Engineer: The target is a YCII-related domain-containing protein from Bacillota, possibly just one domain of it: MLFMLIVKASKNSEAGNLPPVELMQAMTQFNENLVQAGVRIMARGLHPSSNALRISYPIAGGEPVIMEGPFSEPKDLIAGFILIDVQSKEEAVYWAKRMPDPQGYGEGEIELRQVF

The starting binder is a nanobody, numbered sequentially along its chain: QVQLQESGGGLVQAGGSLRLSCAASGHSISSYAMGWFRQAPGKEREFVGAIWYSGGTTSYADSVKDRFTISRDNAKNTVYLEMNNLKPEDTAVYYCAAMGGLFGVIKLEEDYHYWGQGTQVTVSS

Co-folded model of the target and the binder:
Amino acid sequence: MLFMLIVKASKNSEAGNLPPVELMQAMTQFNENLVQAGVRIMARGLHPSSNALRISYPIAGGEPVIMEGPFSEPKDLIAGFILIDVQSKEEAVYWAKRMPDPQGYGEGEIELRQVF
Amino acid sequence: QVQLQESGGGLVQAGGSLRLSCAASGHSISSYAMGWFRQAPGKEREFVGAIWYSGGTTSYADSVKDRFTISRDNAKNTVYLEMNNLKPEDTAVYYCAAMGGLFGVIKLEEDYHYWGQGTQVTVSS
């Protein structure tokens, strides 16, 4: 079963500010634990939204509307993700609960989503 | 997309020193962990060392520890590998690589998504 651990953006990650070193080291250890367990498929960080486009379709079948970043709502943005292949949703939740704070500064948030 | 180009490889005698450079373009390296890997003839590509983001923290393979030093110059968008007391077993193609974000393991080549073309280092006995 495929699940995605989605790391939400923050004001600091959008500004290019790194978490404290201790959190970066904890994230490295967490990724090593996923690899050791054989469940990690891939992991990627994303660039800040200043490098992004949003393309919306306000009229069904109509022309797209393009907005260039940066975007102001970090909770609507993704800073990175980890794709895992696990035996159950309970196993996915087990890993999600063990992920360290990926942002610091009181700004961290992750979302667990199943992938088709 | 960040593009990486190694330079400074060549032929050197055992016990000698060499400095490799990795010039980056397209994006600032200040947002990347930067790694050095090498591949000797007939062997798998192996981790040499890495430097974390702008903080200057480094990690090295045991075989090169205390002989090799990684540094970065973010203003020049360049990473360096200073190699001292070179040995014939250091003969390899040396690759510079970049890993964005906090979601990888700095010793694992599969977590690096931008790679240079490599530069040959040959250490004669």

Where do they meet?

Analyst: Along a target helix spanning V21 to V35, and the neighbouring strands and loops. The binder's CDR2 covers the helix near target M24, while CDR3 reaches target V7, R40, R44 and G80. Every structure and binding effect here is a computed estimate that experiments would have to confirm.

Engineer: The first round combines Y32L in CDR1 with F103V and D111V in CDR3. Y32 grazes target H47, F103 fills a pocket lined by target V7, M27, G45 and G80, and D111 forms a salt bridge with target R40. Does this help or hurt?

Analyst: It hurts predicted binding badly, leaving no reliable pose. Valine cannot pair with arginine and would fill less of the pocket, but the mutations can't be judged separately here.

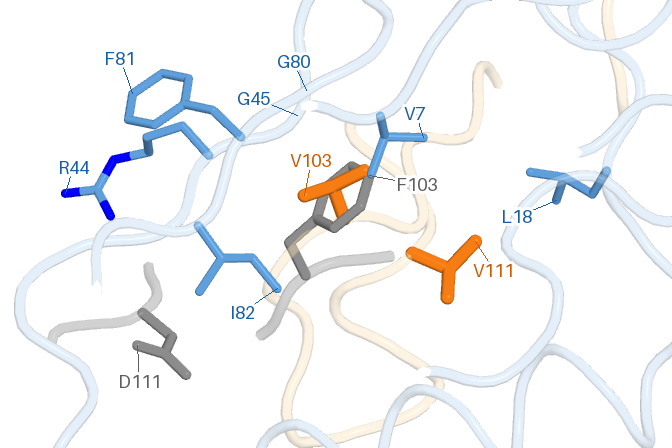
F103V and D111V near target V7, R44, G45 and G80, with old side chains gray, new ones orange and target residues blue. Here and below, any dashes link polar atoms that lie close in one sampled model; the discussion ignores those that don't recur across predictions.

Engineer: In CDR2, Y53 rests against target L18 and M24. Does the Y53L variant outperform the working design, still our starting sequence?

Analyst: No, they are predicted to perform alike, so we don't adopt it. Leucine keeps L18 but loses M24, and binder W52 loses target Q25. The aromatic ring seems dispensable here.

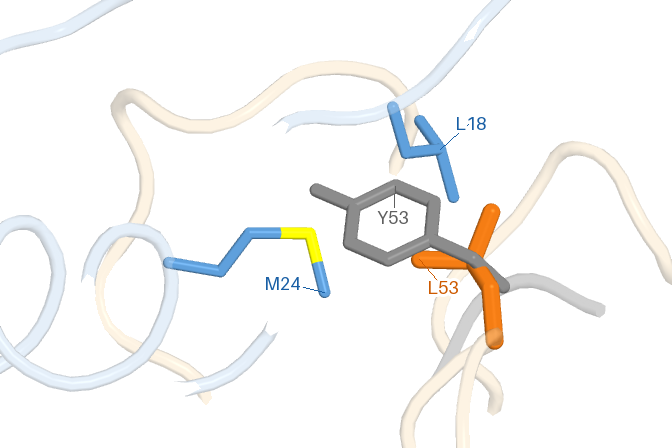
Y53L beside target L18 and M24.

Engineer: Take Y53F with G104D, where the CDR3 glycine brushes target T28, N31 and R40. Would swapping to this variant improve our hit?

Analyst: No, it's a predicted setback. F53 keeps tyrosine's contacts, while D104 only skims the target, forming no salt bridge with R40 or R44, and binder F103 loses target A43. An unpaired charge may be the cost, though neither mutation is tested alone.

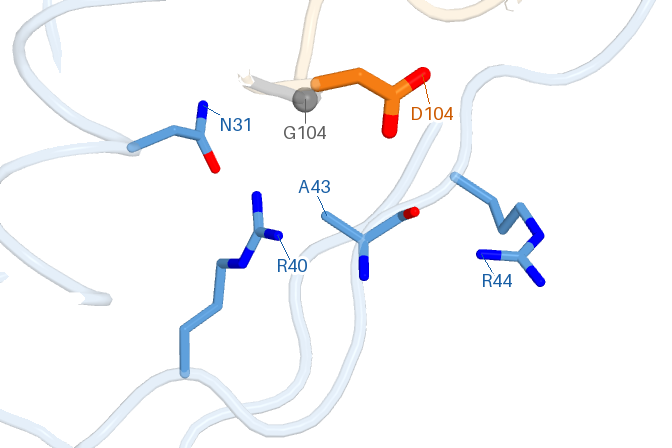
G104D near target N31, R40, A43 and R44.

Engineer: Predict the effect on complex formation of D111L alone, at the residue that pairs with target R40.

Analyst: Complex formation is predicted to be strongly disfavoured, and no dependable pose emerges. Leucine is close to aspartate in size but uncharged, which suggests the salt bridge anchors CDR3.

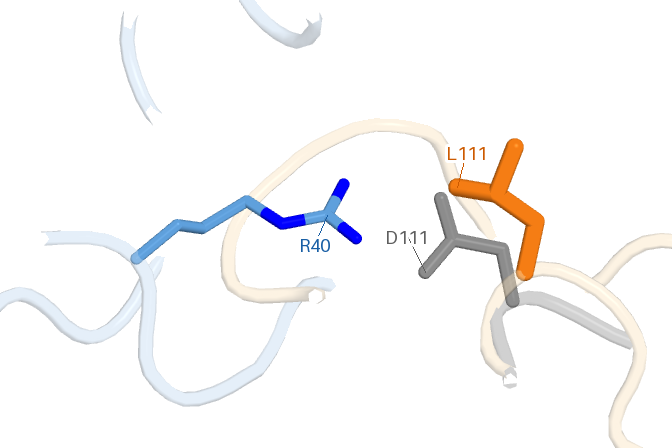
D111L, laid onto the earlier design's pose, beside target R40.

Engineer: S54 in CDR2 has no consistent contact with the target. How does S54D compare with the working design?

Analyst: It probably outperforms it, and becomes the working design. D54 lies against target V21, as does binder T57. Y53 gains a hydrogen bond to the backbone of target P19, and G104's backbone gains one to target T28, although the W52 contact with T28 and F103's backbone bond to target R40 go. Aspartate finds no charged partner, so it may act by settling CDR2 against the start of the helix.

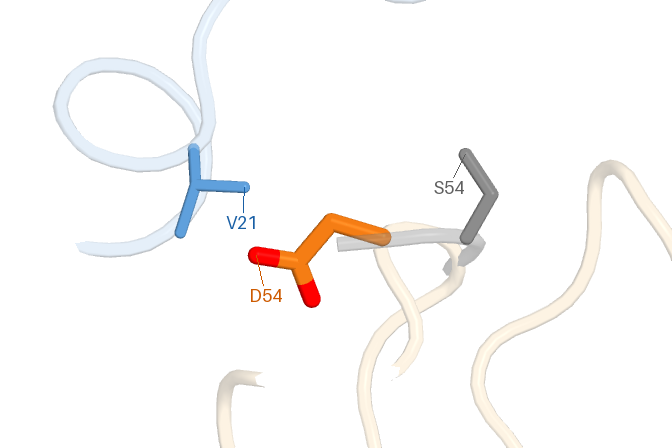
S54D beside target V21, with the old binder laid onto the new pose.

Engineer: Next come S31A, A33I and F103G. In CDR1, S31 grazes target L18 and A33 makes no lasting contact, while F103 occupies the pocket by target V7 and G80. Help or hurt?

Analyst: It helps predicted binding, and all three are carried forward. A31 meets L18, I33 brushes target M24, and G103's backbone hydrogen-bonds to target N31. Binder L102 leaves target P19 and M24 for V7, while W52 gains target V21 and T57 gains Q25. Glycine may let the loop turn so that leucine takes over the pocket, though the credit belongs to the set.

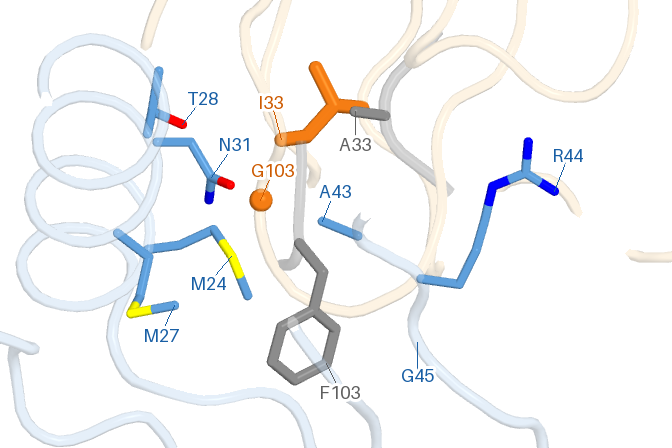
F103G and A33I among target M24, M27, T28, N31 and R44.

Engineer: H113 in CDR3 leans on target R44. Does H113D outperform the working design?

Analyst: No, the predictions put them level, and histidine stays. Aspartate could pair with arginine, but here it makes only glancing contact. A nearby opposite charge doesn't guarantee a salt bridge.

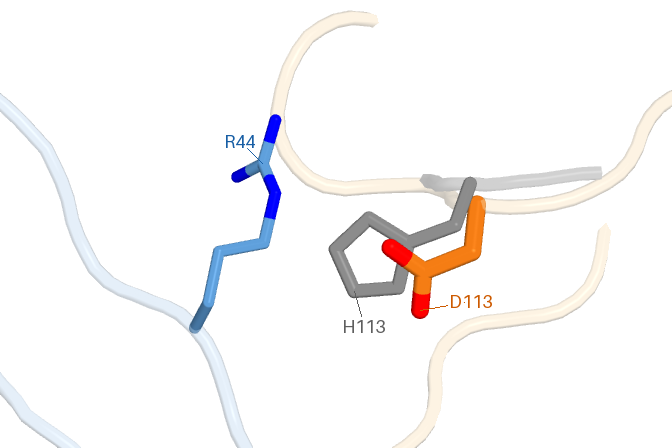
H113D beside target R44.

Engineer: D54 touches target V21, and V105 in CDR3 lies against target N31 and E32. Would swapping to D54S with V105N improve our hit?

Analyst: No, it's a large predicted setback, without a credible pose. It undoes the favourable aspartate and puts a polar amide where valine covered the helix. Earlier designs held a pose with S54, so V105N may well contribute.

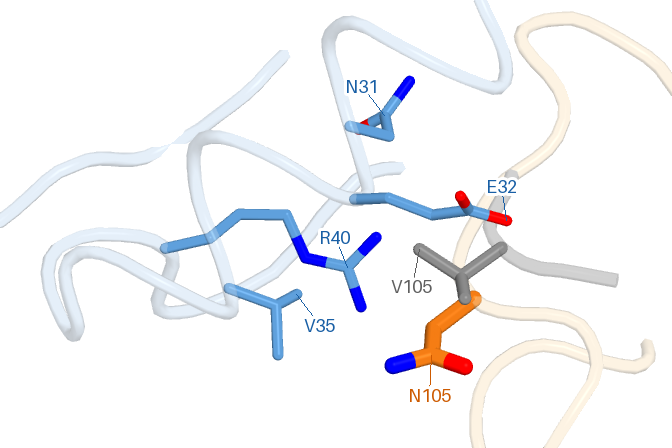
V105N near target N31, E32, V35 and R40.

Engineer: L102 now contacts target V7, R44, G80 and F81, and G104's backbone bonds to target T28. What do L102V and G104S do to complex formation?

Analyst: It is predicted to be disfavoured. Yet V102 stays in the pocket and gains a backbone bond to target N31, and S104 adds hydrogen bonding to T28. Binder A31 loses target L18, but the contacts don't readily explain the decline. Perhaps the loop needs glycine's flexibility or leucine's reach.

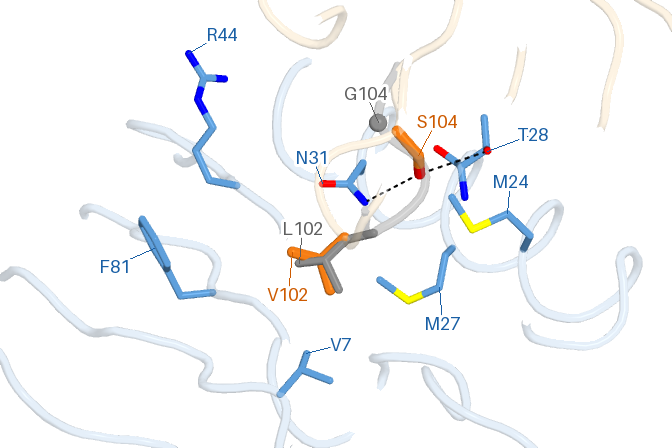
L102V and G104S among target V7, T28, N31, R44 and F81.

Engineer: Y53 now touches target L18, V21 and M24 and bonds to P19's backbone, while D111 still pairs with target R40. Evaluate Y53V with D111Y.

Analyst: It probably underperforms by a wide margin, with no trustworthy pose. Losing the salt bridge is the likelier cause, since D111L alone has the same effect, though valine may add to it.

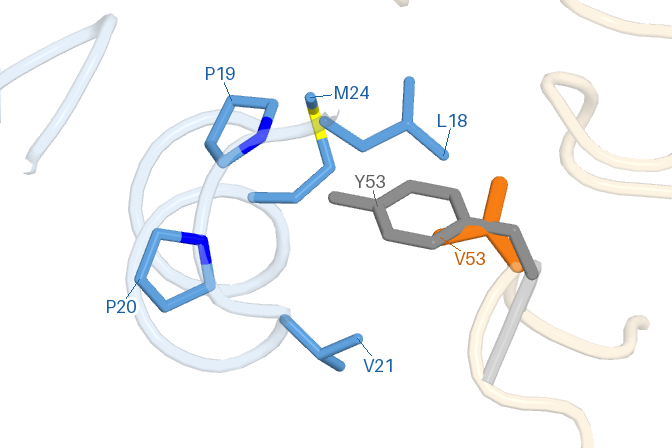
Y53V, laid onto the earlier design's pose, near target L18, P19, V21 and M24.

Engineer: Y32 lightly touches target H47, and Y53 spans target L18 to M24. Do Y32F and Y53N help or hurt?

Analyst: Neither, in the prediction, so the working design stands. F32 grazes L18, and N53 keeps only L18. Binder I33 closes on M24 and Y114 hydrogen-bonds to H47, which may compensate. Position 53 again looks tolerant.

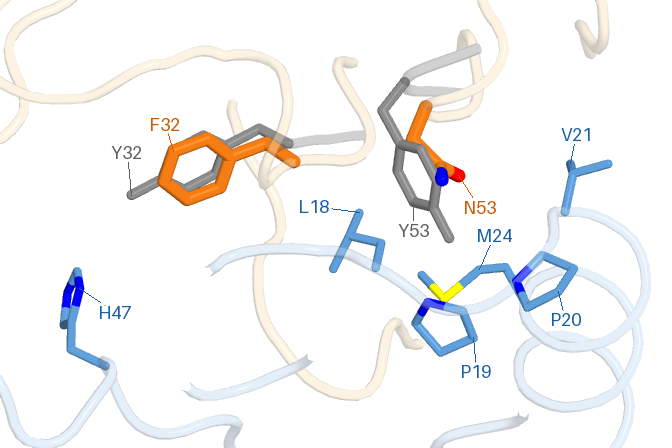
Y53N and Y32F near target L18, P19, V21, M24 and H47.

Engineer: T57 sits against target V21 and Q25, and G103's backbone bonds to target N31. Does a variant with T57I and G103F outperform the working design?

Analyst: No, it is predicted to underperform. I57 keeps threonine's contacts. F103 reclaims the pocket, and binder L102 retreats from target V7 to P19 and M24. Binder A31 also loses target L18, and W52 loses V21. Positions 102 and 103 appear to compete for one pocket, with leucine perhaps the better occupant, though T57I could share the blame.

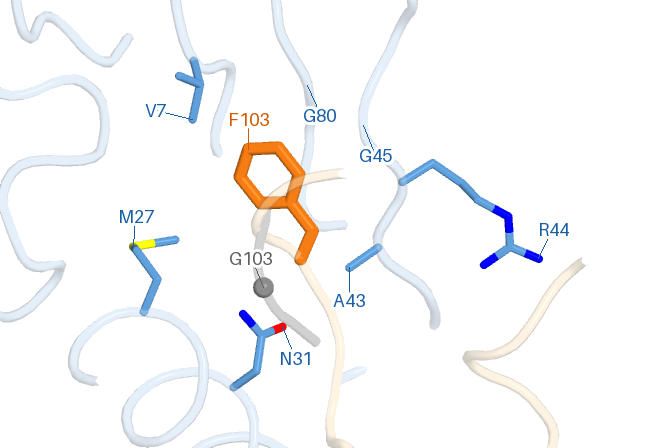
G103F among target V7, M27, N31, R44, G45 and G80.

Engineer: Would T57Y alone, at that same contact with target V21 and Q25, improve our hit?

Analyst: No, the model shows a severe setback. Tyrosine loses V21 and only skims Q25, while binder W52 also loses V21. The ring is probably too bulky to let CDR2 sit closely against the helix.

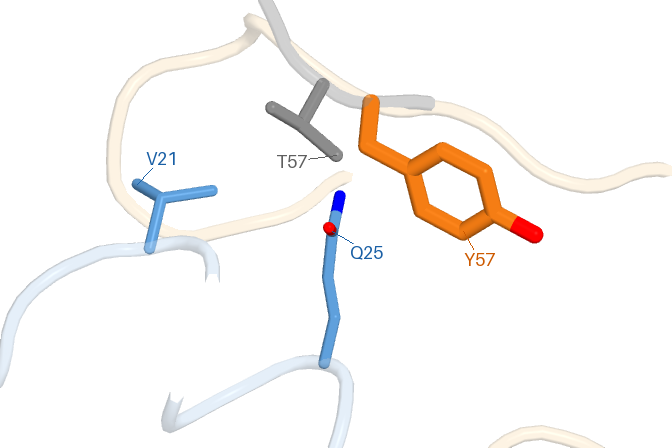
T57Y beside target V21 and Q25.

Engineer: Consider I33F, Y53F and L102T. I33 brushes target M24, Y53 bonds to target P19's backbone, and L102 sits in the pocket by target V7. What happens to complex formation?

Analyst: It is predicted to be heavily disfavoured. F33 presses on M24, but F53 lacks the hydroxyl for that bond, and T102 leaves the pocket, merely grazing the target's M24, M27 and P102. Since position 53 tolerates other changes, I suspect the small, polar threonine, though it isn't isolated.

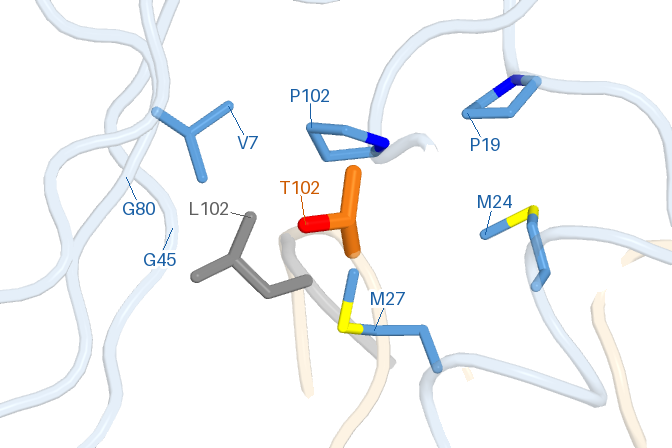
L102T near target V7, M24, M27, G80 and P102.

Engineer: W52 contacts target V21 and Q25, and I106 in CDR3 just reaches target T28. Evaluate W52Y with I106L.

Analyst: It probably outperforms the working design, and replaces it. Y52 keeps both contacts, adds target M24 and hydrogen-bonds to T28. L106 settles against T28 and binder I33 against M24. Binder G104's bond to T28 goes, as do the contacts of A31 with target L18 and L102 with target R44. A slimmer ring with a hydroxyl and a differently branched side chain plausibly fit the helix better, though their shares are unknown.

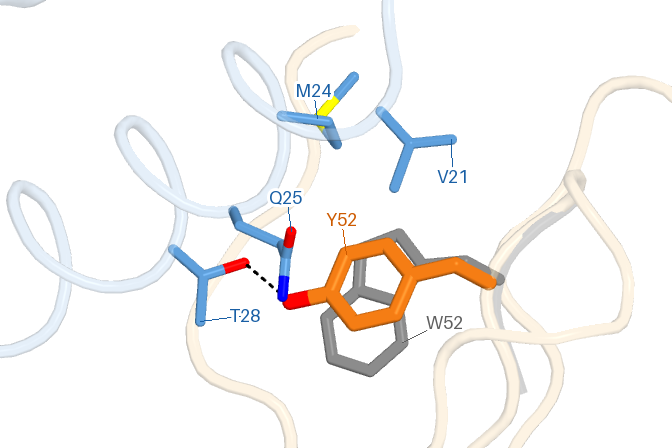
W52Y beside target V21, M24, Q25 and T28.

Engineer: D54 rests on target V21, and G103 now just brushes target M24. Do D54L and G103E help or hurt?

Analyst: They hurt predicted binding greatly. L54 still touches V21. E103 enters the pocket, meeting target A43, G80 and I82 and bonding to G45's backbone, while binder L102 loses target V7 and G80. Burying a charge in place of leucine is probably costly, and losing D54 may compound it.

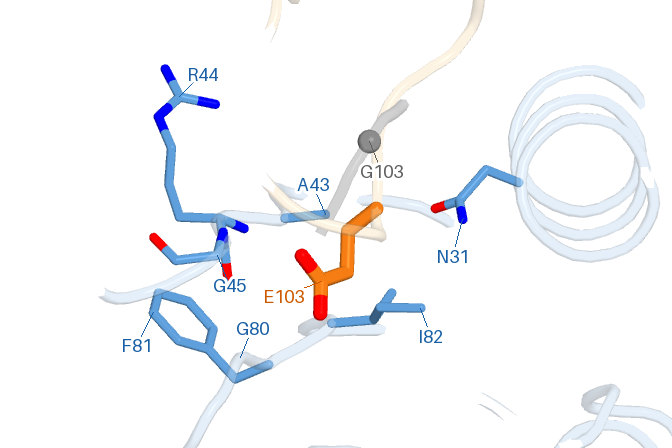
G103E among target A43, G45, G80 and I82, with the old binder laid onto the new pose.

Engineer: L106 lies against target T28, and Y114 in CDR3 grazes target H47. Does a variant with L106A and Y114N outperform the working design?

Analyst: No, it is predicted to underperform by far. Neither new residue keeps a stable contact, binder Y52 loses target V21 and M24, and I33 loses M24. The larger side chains may brace the loops against the helix, but either mutation could be responsible.

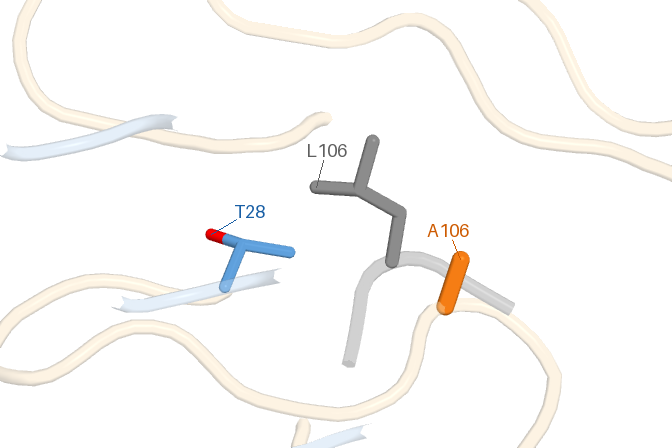
L106A beside target T28.

Engineer: Which design comes out best overall?

Analyst: The one carrying S31A, A33I, W52Y, S54D, F103G and I106L. It has a confidently modelled interface and is predicted to bind far better than the start: QVQLQESGGGLVQAGGSLRLSCAASGHSISAYIMGWFRQAPGKEREFVGAIYYDGGTTSYADSVKDRFTISRDNAKNTVYLEMNNLKPEDTAVYYCAAMGGLGGVLKLEEDYHYWGQGTQVTVSS

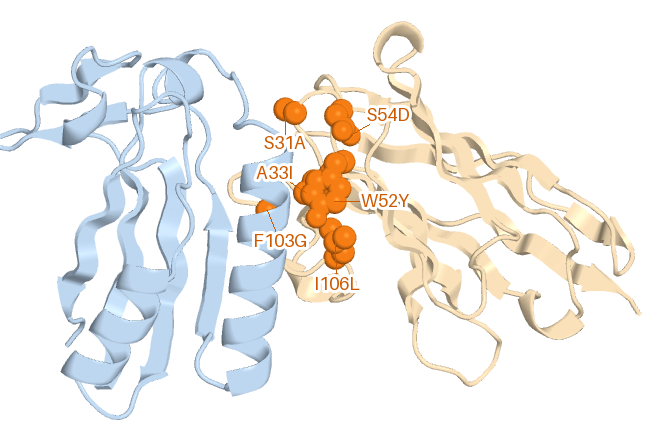
The whole final complex, with the target pale blue, the binder pale orange and side chains that differ from the start as orange spheres.

Engineer: So what does this target want from a binder?

Analyst: The predictions favour aspartate at binder position 111, paired with target R40, and leucine at 102 in the pocket by target V7 and G80, with flexible glycines at 103 and 104. Against the start of the target helix, they favour aspartate at 54, compact threonine at 57 and tyrosine at 52, which bonds to target T28. Hydrophobic I33, V105, L106 and L108 cover the helix from target M24 to V35, while binder positions 53 and 113 look more forgiving. The single mutations argue most clearly against removing the charge at 111 or putting a bulky ring at 57. Less certainly, the combinations argue against polar residues at 102 or 105, side chains at 103 that displace L102, and shrinking 106 or 114.